# Mutating a nanobody against arsenate reductase

The surface this nanobody covers on arsenate reductase from Bacteroidota combines helices, neighboring loops and a short strand. It presents hydrophobic side chains and exposed backbone, with charged residues scattered around them.

Target sequence: MILYGIPNCNTIKKTINWLQDHKIPFRFHNYKKEGIPLAKLKEWNKEAGWPAFFNKSSSTWKLQKKDITALTAARALAIMKENPSIIKRPILEYKGKLIVGYDEALFNKIFLTTKKETK

Starting nanobody: DVQLQASGGGSVQAGGSLRLSCVASQNVETFKMLGWYRQVPGSQRERVALIGYDGPSYAGSVEGRFTISRDNAKNSIYLQMNNLKPEDSAVYYCRAFKNIIYWGQGTQVTVSS

All structures and binding outcomes described here come from computation, not measurement. Residues are numbered sequentially along each chain, without an antibody numbering scheme. Each variant is made from, and compared with, the incumbent: the best design so far.

## Tyr53Leu and Asn99Lys

Binder Tyr53, in CDR2, rests against target Trp50, Pro51, Lys56 and Ile68. Binder Asn99, in CDR3, hydrogen-bonds to the backbone of target Val100 and touches Leu106. With leucine and lysine in their respective places, predicted affinity is lower. No reliable binding geometry emerges, and the effects of the two mutations cannot be separated.

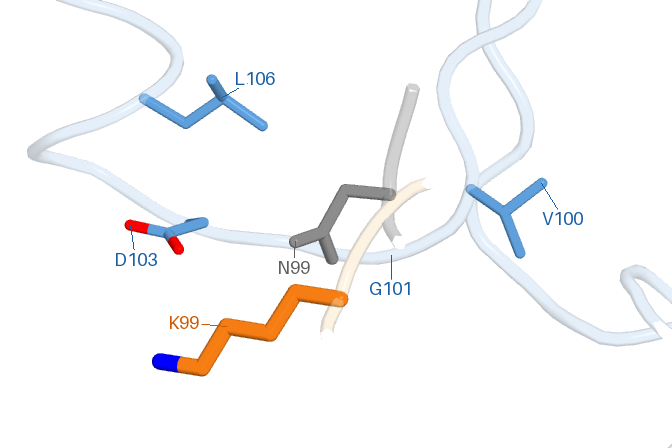
Asn99Lys is shown with the old side chain in gray, the new one in orange, and target Val100, Gly101, Asp103 and Leu106 in blue. These views use one predicted model apiece and draw its polar contacts as dashes; the text follows the consensus of the predictions, so the two can differ.

## Tyr53Arg

Arginine replaces the same tyrosine beside target Trp50 and Pro51. This variant underperforms in silico. Its placement is uncertain, but a flexible cation may be a poor substitute for a ring near hydrophobic residues and target Lys56.

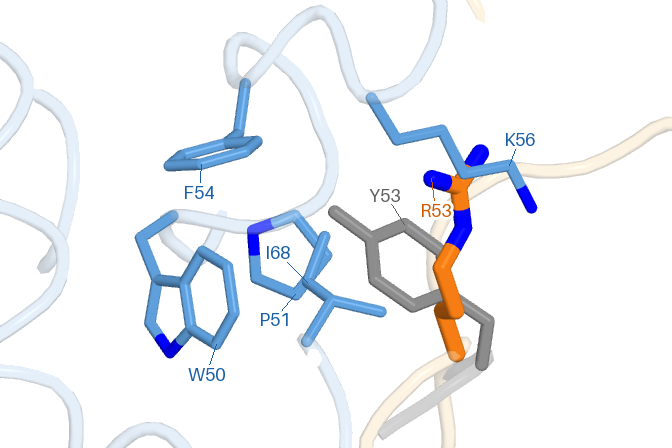
Tyr53Arg is overlaid on the earlier complex near target Trp50, Pro51, Lys56 and Ile68.

## Ile100Leu

Binder Ile100, a CDR3 residue nestled against target Ile99, Leu106 and Ile110, becomes leucine. The result is a predicted loss, with no dependable structure. Since the two side chains are isomers, shape may matter here as well as hydrophobicity.

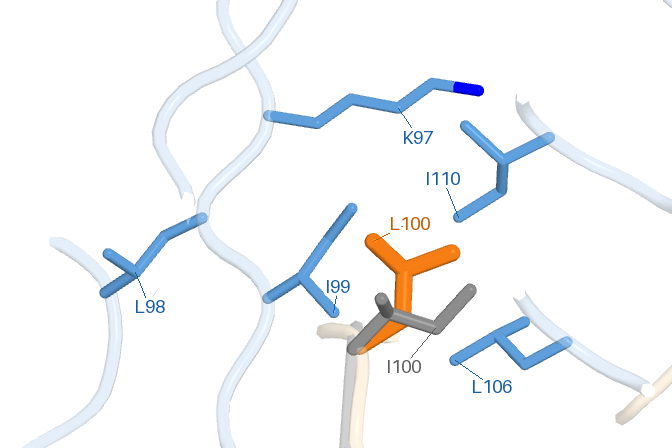
Ile100Leu appears beside target Ile99, Leu106 and Ile110.

## Ile100Lys and Ile101Glu

Lysine replaces binder Ile100 on that hydrophobic patch, and glutamate replaces Ile101, which touches target Glu47. The pair is predicted to destabilize the complex. The new contacts are unresolved; burying the lysine and bringing two acids together are both plausible costs.

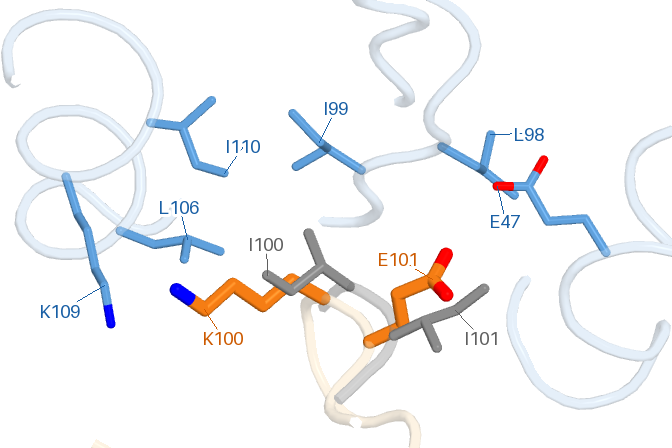
Ile100Lys and Ile101Glu are overlaid on the earlier complex near target Glu47, Ile99, Leu106 and Ile110.

## Tyr53Pro and Asn99His

Binder Tyr53, against target Trp50 and Pro51, becomes proline, while Asn99, bonded to target Val100, becomes histidine. The variant is predicted to bind worse and cannot be placed with confidence. Proline could distort CDR2, although neither mutation is tested alone.

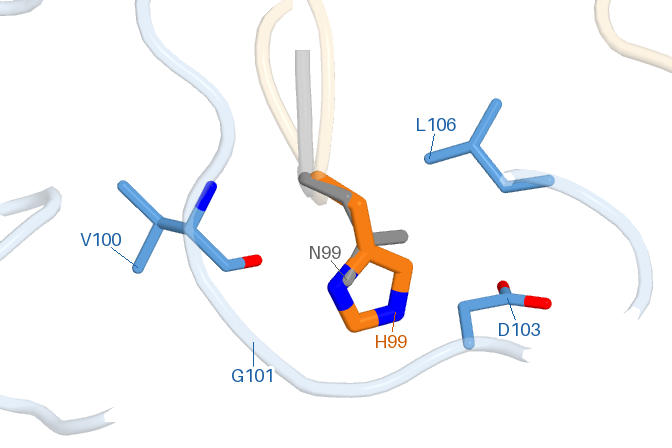
Asn99His is overlaid on the earlier complex beside target Val100, Asp103 and Leu106.

## Asp54Lys

This mutation reverses the charge of binder Asp54, a CDR2 residue touching target Trp50 and Pro51. Predicted affinity falls. Repulsion from target Lys56 is conceivable, but there is no trustworthy geometry to confirm it.

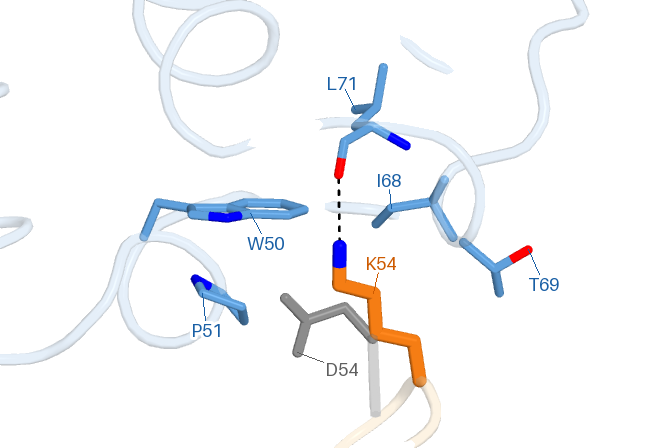
Asp54Lys is drawn with target Trp50, Pro51, Ile68 and Thr69.

## Met33Gln and Phe97Ala

Binder Met33, in CDR1, contacts target Pro51, and Phe97, in CDR3, covers target Ala48, Ala52 and Val100. Changed to glutamine and alanine respectively, they give a variant that underperforms in silico, so the starting design remains the incumbent. The binding mode is unclear, and lost hydrophobic contact at either position could be responsible.

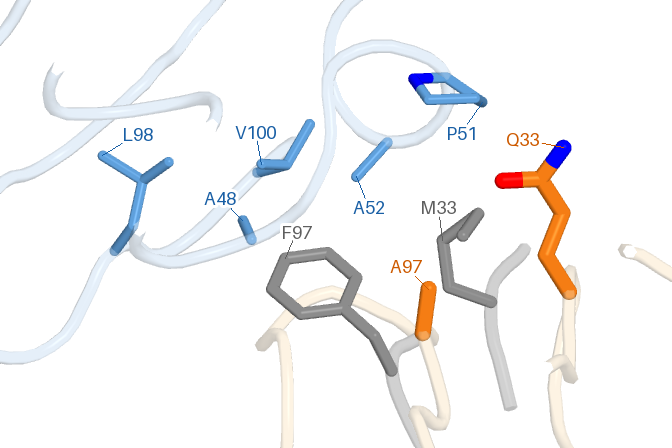
Met33Gln and Phe97Ala appear with target Ala48, Pro51, Ala52 and Val100.

## Arg95Tyr

Binder Arg95, in CDR3, hydrogen-bonds to the backbone of target Glu47. Replacing it with tyrosine brings a large predicted gain, and this variant becomes the incumbent.

Tyr95 bonds to the backbone of target Ala48 instead, and the nanobody shifts. Binder Gln44 now meets target Lys46, binder Leu50 meets target Pro51, and binder Asp54 forms a salt bridge with target Lys56. Binder Lys32 leaves target Ala52 and Lys88, ending a close approach between positive charges. The benefit probably reflects this wider rearrangement as well as the new hydrogen bond.

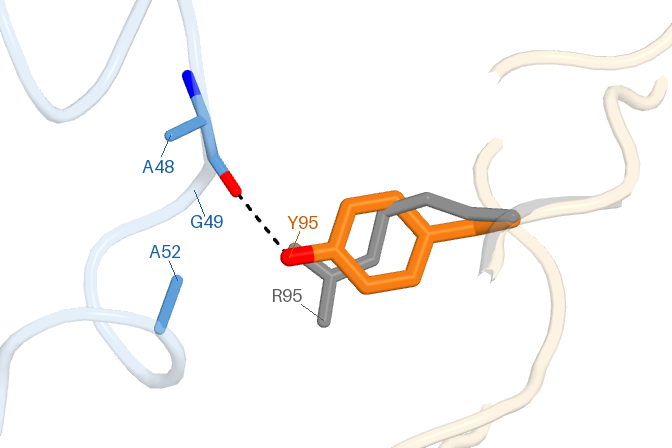
Arg95Tyr is shown in an overlay beside target Ala48, Gly49 and Ala52.

## Asn99Trp

Tryptophan replaces binder Asn99, which still pairs with the backbone of target Val100 and touches Leu106. Predicted affinity is far lower. No clear arrangement results, but the bulky indole may prevent the close approach that backbone pairing requires.

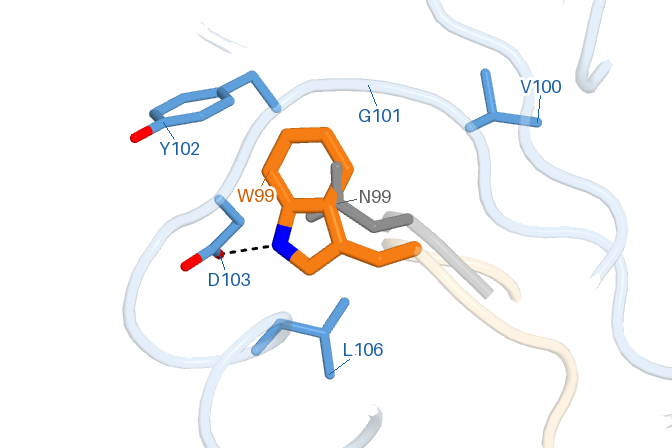
Asn99Trp is drawn beside target Val100, Tyr102, Asp103 and Leu106.

## Asp54Leu

Binder Asp54, now salt-bridged to target Lys56, becomes leucine. The variant is predicted to bind worse than the incumbent.

Leu54 lies against target Trp50, Pro51, Ile68 and Thr69, and the nanobody moves. Binder Tyr37 gains hydrogen bonds to the backbone of target Lys46 and Glu47, but binder Gln44, Leu50 and Ser57 lose contacts, and Lys32 again approaches target Lys88. In this background, the new packing apparently fails to repay the lost salt bridge and the displacement.

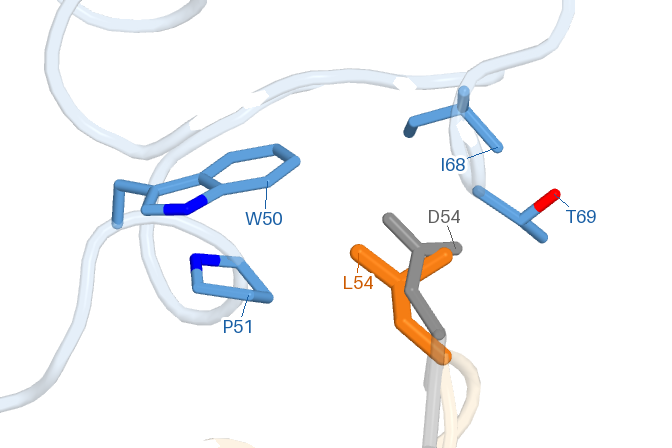
Asp54Leu is shown in an overlay with target Trp50, Pro51, Ile68 and Thr69.

## Asp54Trp

The same aspartate, partner of target Lys56, becomes tryptophan. The predicted loss is large. Trp54 touches target Pro51, Lys56, Ile68 and Thr69, and binder Tyr53 reaches Lys56, while binder Ser57 loses Thr69. Added contact need not help: the salt bridge is gone, and the ring may be too large for this site.

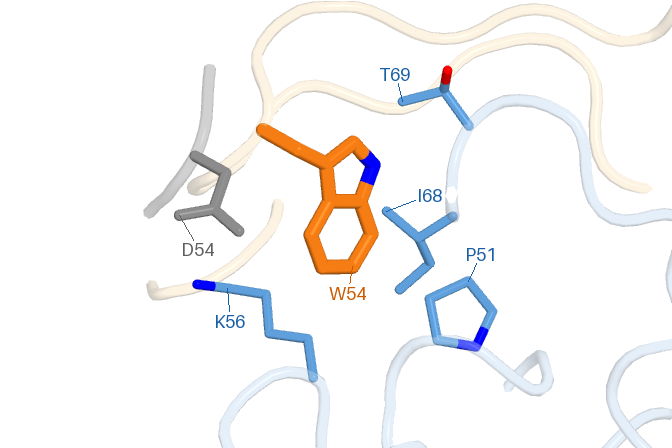
Asp54Trp appears among target Pro51, Lys56, Ile68 and Thr69.

## Tyr58Trp and Ile100Gly

Binder Tyr58, in CDR2, only grazes target Thr69, while Ile100 rests on target Ile99. Mutating them to tryptophan and glycine is predicted to destabilize the complex greatly. The geometry is unresolved. Glycine removes a hydrophobic side chain and may loosen CDR3, though the tryptophan could also contribute.

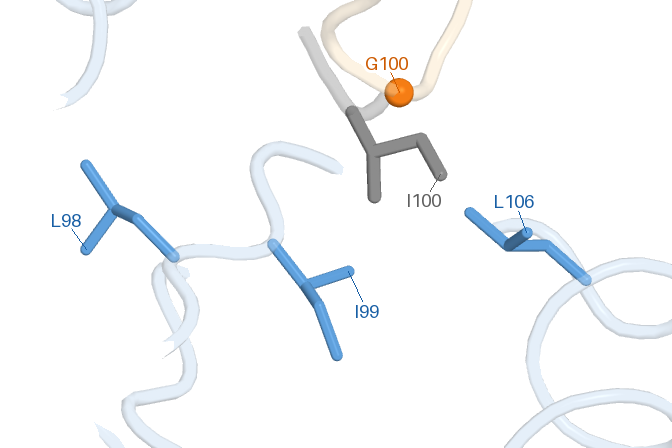
Ile100Gly is shown near target Leu98, Ile99 and Leu106.

## Tyr53Trp and Tyr95Glu

Binder Tyr53, which has no persistent target contact in the incumbent, becomes tryptophan, and Tyr95, bonded to target Ala48, becomes glutamate. The variant underperforms severely in silico and has no settled placement. A charged glutamate cannot donate a hydrogen bond as tyrosine does, which offers one explanation without excluding an effect of Trp53.

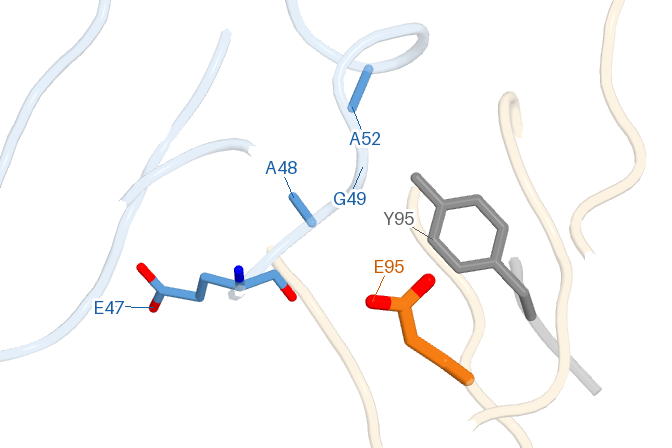
Tyr95Glu is drawn with target Glu47, Ala48, Gly49 and Ala52.

## Ile101Val

Binder Ile101, now against target Ala48, is shortened to valine. Predicted affinity is higher, and the mutation is carried forward. Val101 touches the same alanine, so the contacts do not explain the gain.

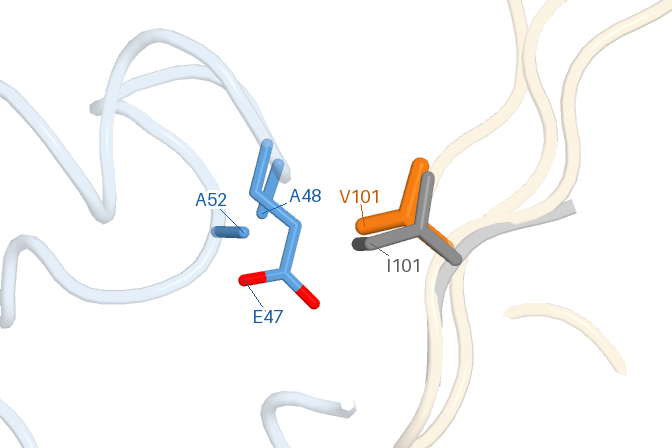
Ile101Val appears beside target Glu47, Ala48 and Ala52.

## Asp54Leu and Asn99His

Leucine replaces binder Asp54, the partner of target Lys56, and histidine replaces Asn99, which contacts target Val100 and Leu106. This variant outperforms the incumbent in silico and takes its place.

His99 preserves the asparagine's contacts, adds packing against target Gly101 and Asp103, and hydrogen-bonds to Asp103. Leu54 lies on target Pro51 and Ile68. Binder Tyr53 gains hydrogen bonds with target Phe54 and Lys56, while binder Met33 loses target Ala52.

Both mutations appear earlier in predicted losses, Leu54 alone and His99 with Pro53. Histidine may supply the benefit here, or the two may cooperate. Because the background now also includes Val101, neither can be credited separately.

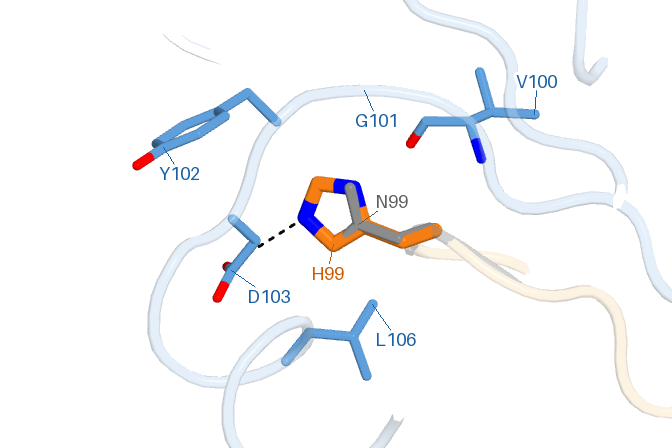
Asn99His is shown with target Val100, Gly101, Asp103 and Leu106.

## Tyr95Val

Valine replaces binder Tyr95, which hydrogen-bonds to the backbone of target Ala48. The variant is predicted to bind much worse. Its contacts cannot be assigned, but valine lacks both the reach and the hydroxyl that probably make tyrosine useful here.

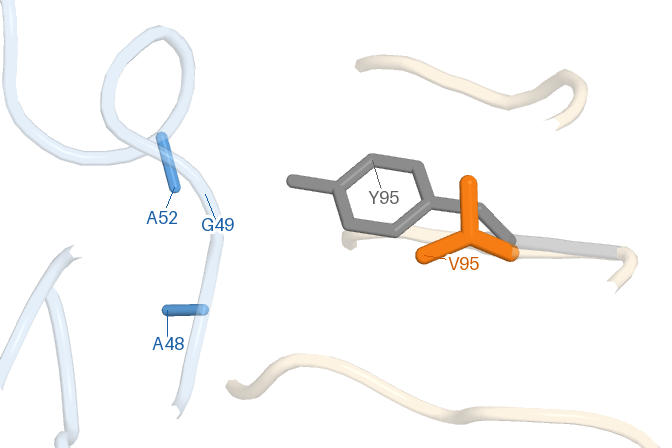
Tyr95Val is overlaid on the earlier complex near target Ala48, Gly49 and Ala52.

## Asp54Leu, Arg95Tyr, Asn99His and Ile101Val together

The best design carries these four mutations. Its interface is modelled with confidence, and its predicted affinity is far higher than that of the starting nanobody.

Final nanobody: DVQLQASGGGSVQAGGSLRLSCVASQNVETFKMLGWYRQVPGSQRERVALIGYLGPSYAGSVEGRFTISRDNAKNSIYLQMNNLKPEDSAVYYCYAFKHIVYWGQGTQVTVSS

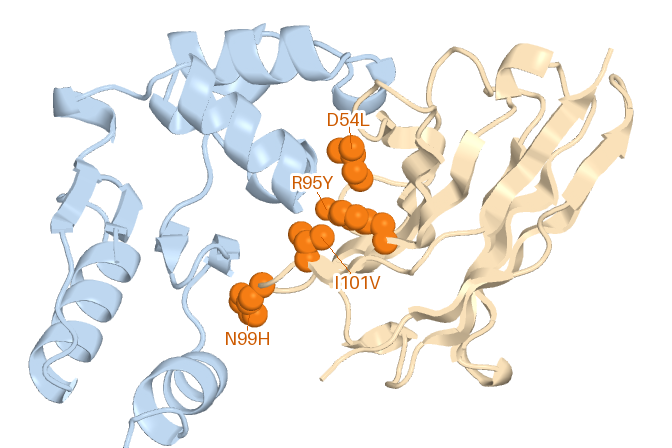
The final complex shows the target in pale blue and the binder in pale orange, with side chains that differ from the start as orange spheres.

For this target, the predictions favor a CDR3 that engages exposed backbone. Tyrosine at binder position 95 reaches target Ala48, and histidine at 99 pairs with target Val100 while also bonding to Asp103. Hydrophobic binder residues surround these bonds: Phe97 on target Ala52 and Val100, Ile100 on target Ile99 and Leu106, and a compact Val101 on target Ala48.

In CDR2, the favored design keeps Tyr53 beside target Phe54 and Lys56. Position 54 depends on context: aspartate, bridging to target Lys56, is preferred in the variants with Asn99, whereas leucine succeeds alongside His99 and Val101.

The predictions disfavor valine or the original arginine at binder position 95, tryptophan at 54 or 99, positive charge at 53 or 54, and even the conservative exchange of Ile100 for leucine.